# Substitutions in an antibody Fv against a Ylxp-like protein

The target was a Ylxp-like protein from Eubacteriales.

Target sequence: MIIGSCKVYMNAPFSHSLKEKRMVVKSLIQKVRNKYNVSIAEVEDQDLHQSIVIGIVAVSTTTSHANSIVQNVVNYIEEISEADVIDSYIEII

Starting Fv, numbered sequentially along each chain: VH: QITLKESGPTLVKPTQTLTLTCTFSGFSLTTGSVSISWIRQPPGKALEWLASIQGNDVKVNNPSLKSRLTVTKDTSKNQVVLTMTNMDPVDTATYYCARRDTALNSESGLDVWGQGTLVTVSS VL: DIQMTQSPSSLSTSVGDRVTITCRASQGVDDYFAWYQQKPGKAPKLLIYAASTLQSGVASRFSGSGSGTDFTFTISSLQPEDVATYFCQQHDDSPWTFGQGTKLEIK

All structures and binding changes here were predicted by computation, and none was measured.

## 1. Heavy-chain Gln54→Tyr

Honestly, the Gln54→Tyr mutant looked like a setback for predicted binding. It put an aromatic ring in CDR-H2, but neither it nor the start could be placed reliably on the target, so no contact explained the result. The start remained the template, meaning the best design so far.

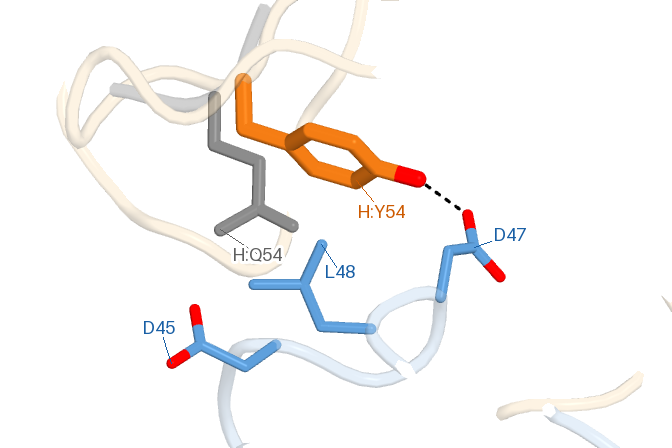
Heavy-chain Gln54→Tyr, with the old side chain gray, the new one orange, and target Asp45, Asp47 and Leu48 blue. These views use one predicted model apiece and draw its polar contacts as dashes; only those that persist from model to model count as bonds in the text.

## 2. Heavy-chain Ser33→Gly + Gln54→Tyr

Relative to the template, Ser33→Gly + Gln54→Tyr weakened the predicted interaction. The same tyrosine now came with the loss of a CDR-H1 hydroxyl. The binding geometry stayed uncertain, leaving the cause unknown.

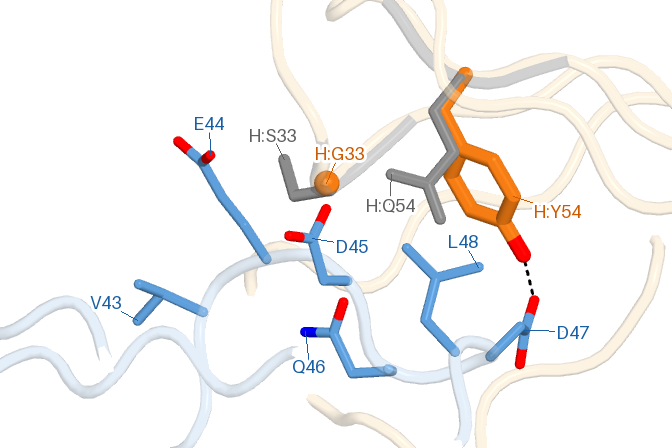
Heavy-chain Ser33→Gly + Gln54→Tyr, with target Val43 through Leu48.

## 3. Light-chain Tyr32→Gln + Trp96→Asn

Next came Tyr32→Gln + Trp96→Asn, which hurt predicted binding. Aromatic residues in CDR-L1 and CDR-L3 became smaller amides, but there was no dependable complex from which to read the consequences.

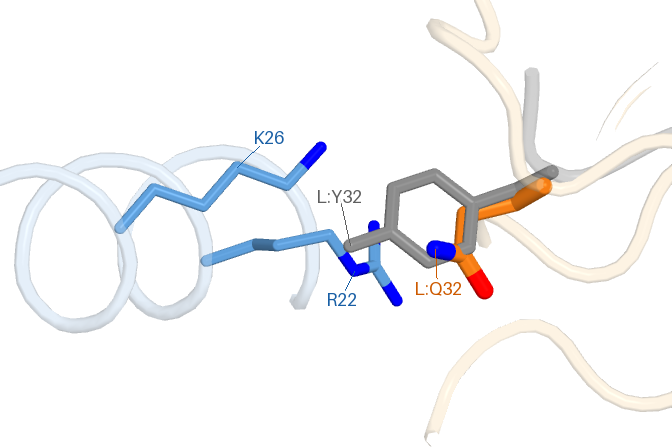
Light-chain Tyr32→Gln, with target Arg22 and Lys26.

## 4. Heavy-chain Ser33→Asp

Ser33→Asp appeared detrimental to computed binding. It added a negative charge to CDR-H1, whose position against the target was still unresolved.

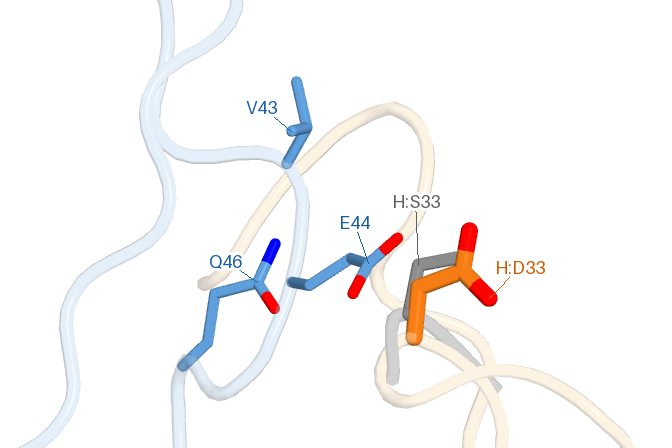
Heavy-chain Ser33→Asp, with target Val43, Glu44 and Gln46.

## 5. Heavy-chain Val58→Gln

The Val58→Gln mutant looked like an improvement in predicted binding and became the template. The Fv now had a well-defined placement, with Gln58 of CDR-H2 resting against target Leu48. Longer and more polar than valine, glutamine may have suited a loop where that leucine lay among acidic residues.

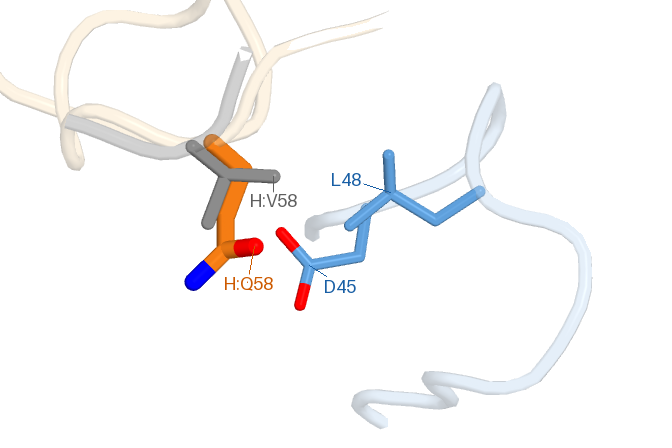
Heavy-chain Val58→Gln, with target Asp45 and Leu48.

## 6. Heavy-chain Arg100→Lys

Relative to the template, Arg100→Lys left the predicted interaction about the same and was not kept. In CDR-H3, arginine had formed a salt bridge with target Asp47 while lying near the positive target Arg22. Lysine kept the bridge without that close approach, suggesting that either cation could serve.

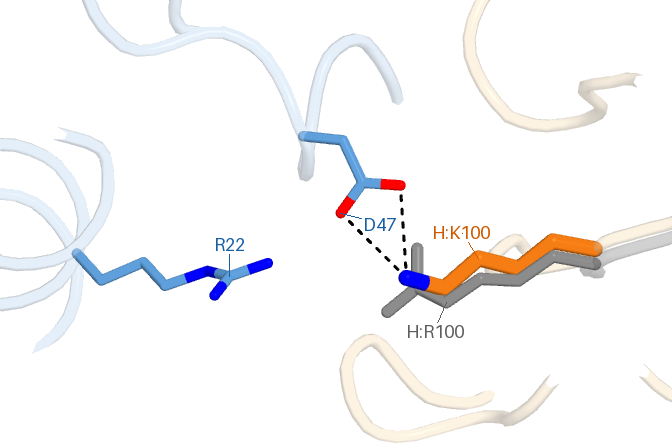
Heavy-chain Arg100→Lys, with target Arg22 and Asp47.

## 7. Heavy-chain Gly32→Ile

Consider Gly32→Ile. It hurt predicted binding badly. The backbone of this CDR-H1 glycine had hydrogen-bonded to target Glu44 and to the backbone of target Asp45, whereas the mutant had no reliable placement. A branched side chain probably obstructed such a close approach or altered the loop's shape.

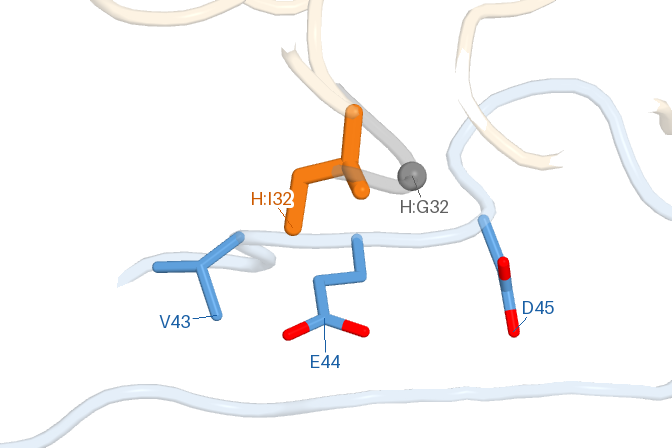
Heavy-chain Gly32→Ile, with target Val43, Glu44 and Asp45.

## 8. Heavy-chain Gln54→Tyr + Arg100→His

Gln54→Tyr + Arg100→His appeared highly detrimental to modelled binding. Gln54 had hydrogen-bonded to target Asp45 and leaned on target Leu48, while Arg100 had paired with target Asp47. The mutant gave no trustworthy complex. Histidine, mostly uncharged at neutral pH, may have failed to sustain the salt bridge, although its effect was not isolated.

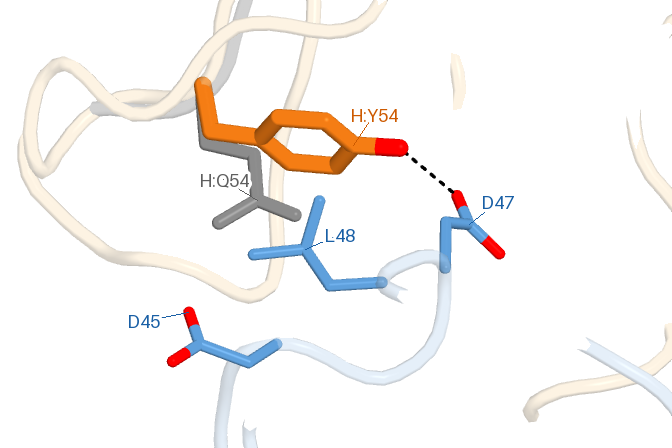
Heavy-chain Gln54→Tyr, with target Asp45, Asp47 and Leu48.

## 9. Heavy-chain Arg100→Asn + light-chain Tyr32→Glu

Honestly, the Arg100→Asn + Tyr32→Glu mutant looked like a major setback in the predictions, and its placement was uncertain. It removed both the charge that had paired with target Asp47 and the ring that had lain against target Arg22 and Lys26. Either loss could have been responsible.

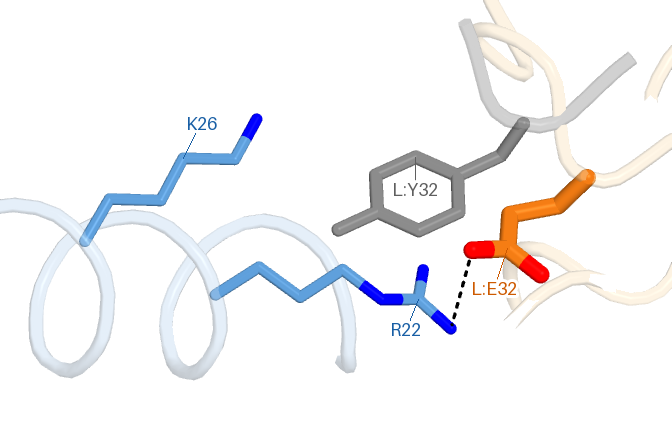
Light-chain Tyr32→Glu, with target Arg22 and Lys26.

## 10. Heavy-chain Gln54→Tyr + light-chain Asp93→Ala

Relative to the template, Gln54→Tyr + Asp93→Ala strengthened the predicted interaction, and both were carried forward. Tyrosine hydrogen-bonded to target Asp47 instead of Asp45 and lay against target Asp47 and Leu48. In CDR-L3, Asp93 had bonded to the backbone of target Leu18 and touched target Lys19, whereas alanine only grazed target His16 and Ser17.

Elsewhere, heavy-chain Ser33 gained hydrogen bonds to target Gln46 and the Val43 backbone, and heavy-chain Gln58 bonded to target Asp45. Heavy-chain Arg100 no longer crowded target Arg22, while light-chain Asp30 and Tyr32 lost contact with target Lys26. Neither substitution could be credited alone. Since Tyr54 had fared worse in step 1, its value probably depended on the surrounding sequence.

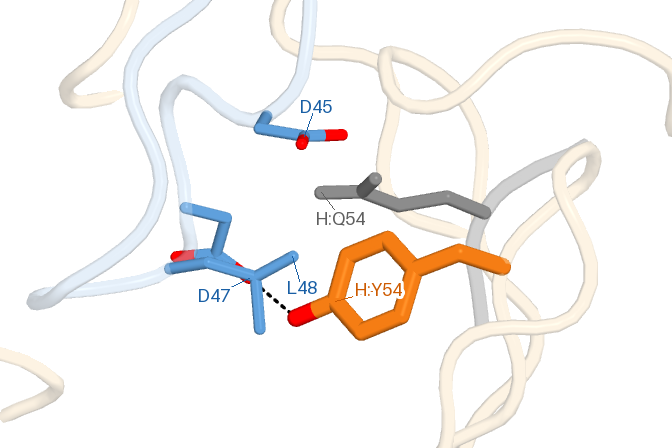
Heavy-chain Gln54→Tyr, with target Asp45, Asp47 and Leu48.

## 11. Heavy-chain Ser33→Leu + light-chain Asp92→Leu

Now take Ser33→Leu + Asp92→Leu. The pair sharply reduced predicted binding and left no dependable complex. It removed the serine hydroxyl that had bonded to target Val43 and Gln46. It also replaced Asp92 of CDR-L3, which had hydrogen-bonded to the backbone of target Leu18 and Lys19 and formed a salt bridge with that lysine.

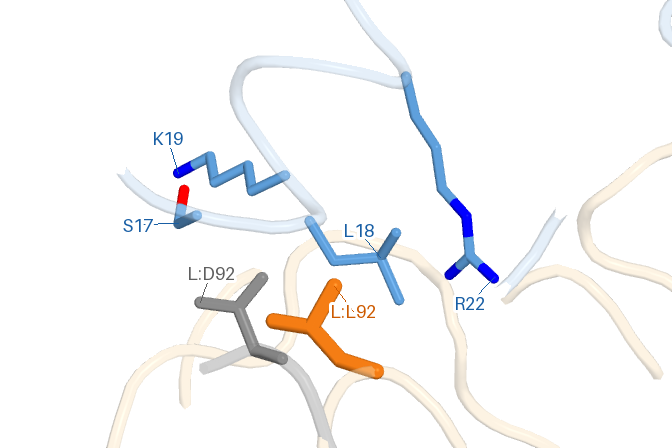
Light-chain Asp92→Leu, with target Ser17, Leu18, Lys19 and Arg22.

## 12. Light-chain Asp92→Leu

Asp92→Leu alone appeared severely detrimental to computed binding. Even with heavy-chain Ser33 intact, the Fv lost its defined placement. Leucine resembles aspartate in shape, so the likely cause was the missing carboxylate, which could both accept backbone hydrogen bonds and pair with target Lys19.

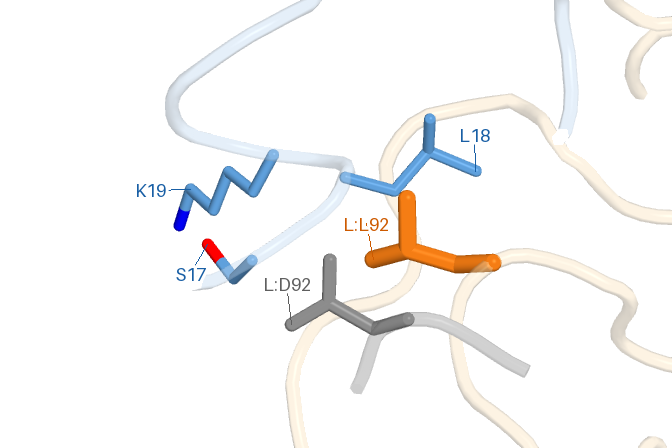
Light-chain Asp92→Leu, with target Ser17, Leu18 and Lys19.

## 13. Light-chain Gly28→Tyr + Asp92→Ile

The Gly28→Tyr + Asp92→Ile mutant looked far worse in the predictions and could not be positioned reliably. Gly28 of CDR-L1 had hydrogen-bonded through its backbone to target Lys19. Losing the Asp92 carboxylate could have explained the decline by itself, so the tyrosine's effect remained unknown.

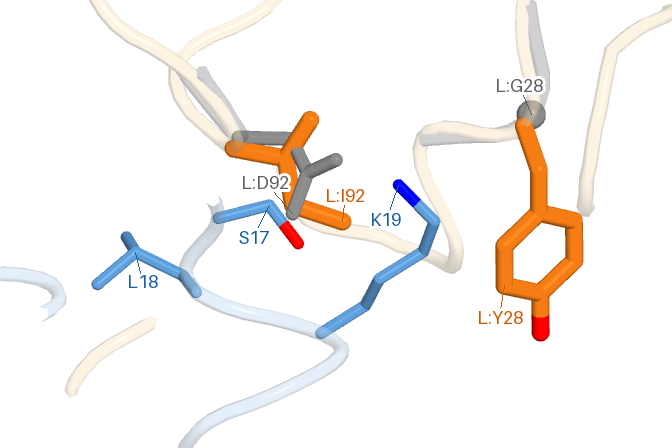
Light-chain Gly28→Tyr + Asp92→Ile, overlaid on the template's pose, with target Ser17, Leu18 and Lys19.

## 14. Heavy-chain Gln58→Asn + light-chain His91→Phe

Relative to the template, Gln58→Asn + His91→Phe made the predicted interaction much weaker. Asparagine kept both the hydrogen bond to target Asp45 and the contact with target Leu48. In CDR-L3, histidine had brushed target Leu18 and Asp47, and phenylalanine brushed only the leucine. These small differences did not explain so large a drop.

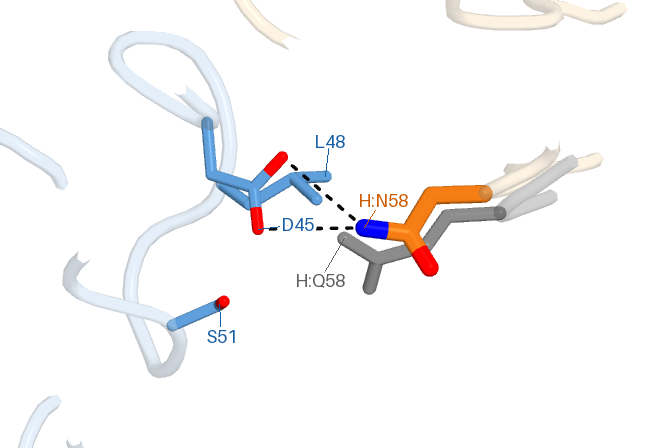
Heavy-chain Gln58→Asn, with target Asp45, Leu48 and Ser51.

## 15. Heavy-chain Ser33→Asp

Let's return to Ser33→Asp. On this template, it greatly hurt predicted binding. Serine's bonds to target Val43 and Gln46 gave way to a bond with the backbone of target Asp45, bringing the negative charges close together. Heavy-chain Gly32 lost its hydrogen bonds to target Glu44 and Asp45, and heavy-chain Gln58 lost its bond to the latter. Repulsion plausibly disturbed the whole network.

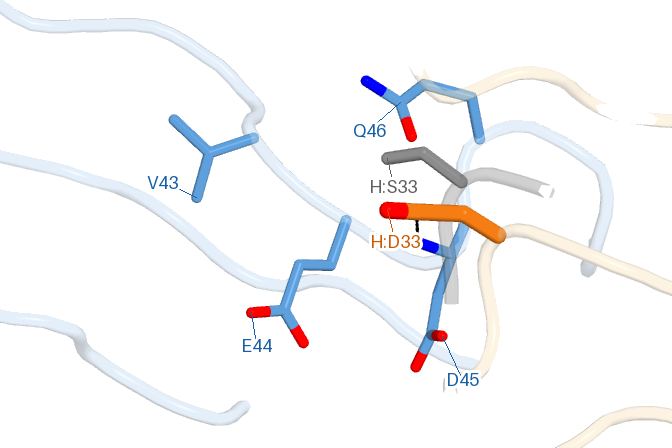
Heavy-chain Ser33→Asp, with target Val43 through Gln46.

## 16. Heavy-chain Gly32→Ile + Thr102→Gly

Gly32→Ile + Thr102→Gly appeared very damaging to modelled binding, and no clear placement emerged. Glycine's backbone bonds to target Glu44 and Asp45 were again at stake, along with Thr102 of CDR-H3, which had hydrogen-bonded to target Gln46 and rested on it and target Asp47. Isoleucine alone had been very costly in step 7, so threonine's contribution could not be judged.

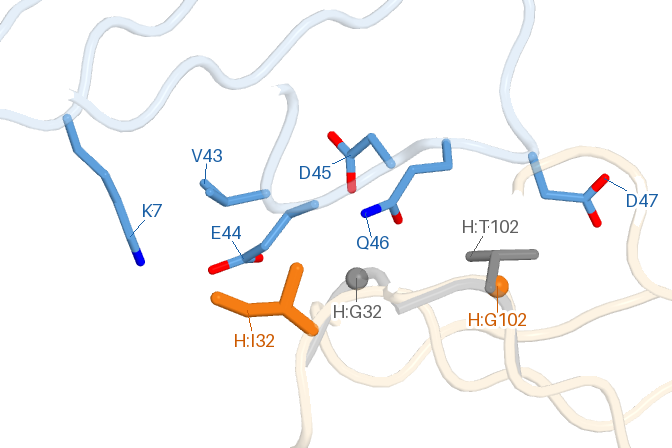
Heavy-chain Gly32→Ile + Thr102→Gly, overlaid on the template's pose, with target Lys7 and Val43 through Asp47.

## 17. Heavy-chain Arg100→Lys + light-chain Trp96→Arg

Honestly, the Arg100→Lys + Trp96→Arg mutant looked like a large improvement in predicted binding, and it became the template. Lysine preserved the packing and salt bridge with target Asp47. Tryptophan had only skimmed that aspartate, but Arg96 formed its own salt bridge to it, and the backbone of light-chain Asp92 gained a hydrogen bond to target His49. The neutral result of step 6 pointed toward Arg96 as the source of the gain, although it was never tried alone.

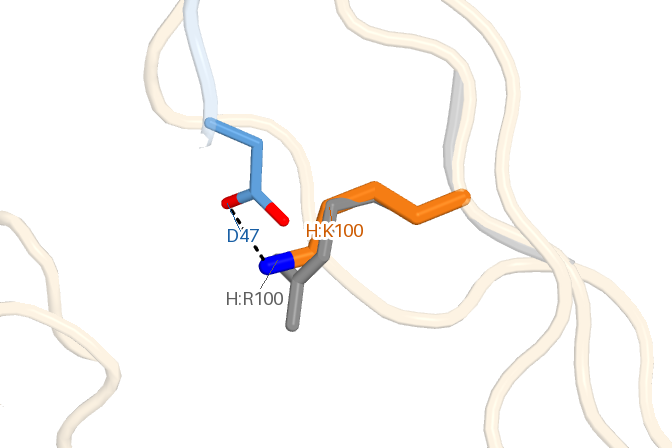
Heavy-chain Arg100→Lys, with target Asp47.

## 18. Light-chain Asp92→Trp

Relative to the template, Asp92→Trp made the predicted interaction far weaker and was not kept. Aspartate had engaged target Leu18, Lys19 and His49, whereas the mutant had no reliable binding geometry. As with leucine and isoleucine, a hydrophobic side chain apparently could not stand in for the carboxylate.

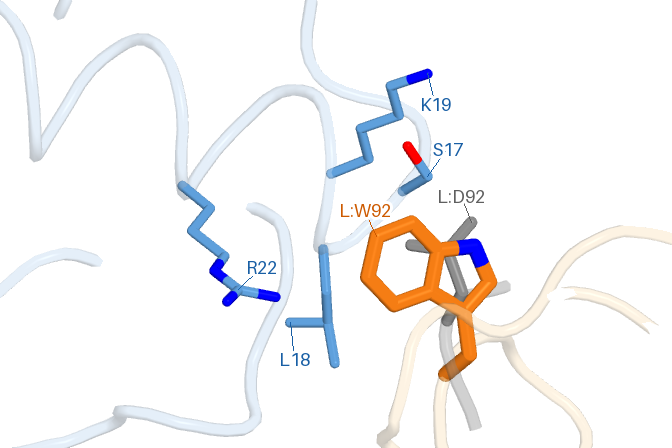
Light-chain Asp92→Trp, with target Ser17, Leu18, Lys19 and Arg22.

## The final design and what the target favored

The best design came from step 17 and was predicted to bind far better than the start. It carried heavy-chain Gln54→Tyr + Val58→Gln + Arg100→Lys and light-chain Asp93→Ala + Trp96→Arg.

Final Fv: VH: QITLKESGPTLVKPTQTLTLTCTFSGFSLTTGSVSISWIRQPPGKALEWLASIYGNDQKVNNPSLKSRLTVTKDTSKNQVVLTMTNMDPVDTATYYCARKDTALNSESGLDVWGQGTLVTVSS VL: DIQMTQSPSSLSTSVGDRVTITCRASQGVDDYFAWYQQKPGKAPKLLIYAASTLQSGVASRFSGSGSGTDFTFTISSLQPEDVATYFCQQHDASPRTFGQGTKLEIK

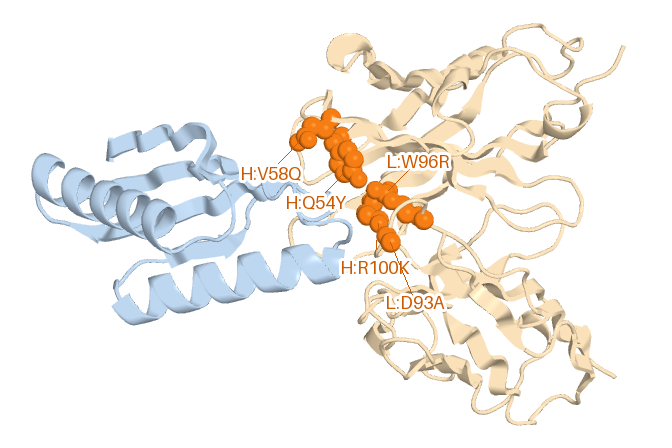
The final complex, with the target pale blue, the binder pale orange, and side chains that differ from the start as orange spheres.

Along target Val43 to His49, the predictions favored positive side chains at heavy-chain 100 and light-chain 96, converging on target Asp47. They also favored residues able both to hydrogen-bond and to cover target Leu48: heavy-chain Gln58 and, in the later background, Tyr54. Small residues, heavy-chain Gly32 and Ser33, suited the close approach to this loop's backbone.

Around target Leu18, Lys19 and Arg22, the clearest predicted preference was for aspartate at light-chain 92. In the final model, light-chain Tyr32 lay across this helix, while light-chain Asp30 and Asp31 and heavy-chain Glu107 paired with target Arg22, though those acids were never varied.

The predictions argued against hydrophobic residues at light-chain 92, bulk at heavy-chain 32 and negative charge at heavy-chain 33. On the weaker evidence of paired substitutions, they also discouraged removing the charge at heavy-chain 100 or the ring at light-chain 32.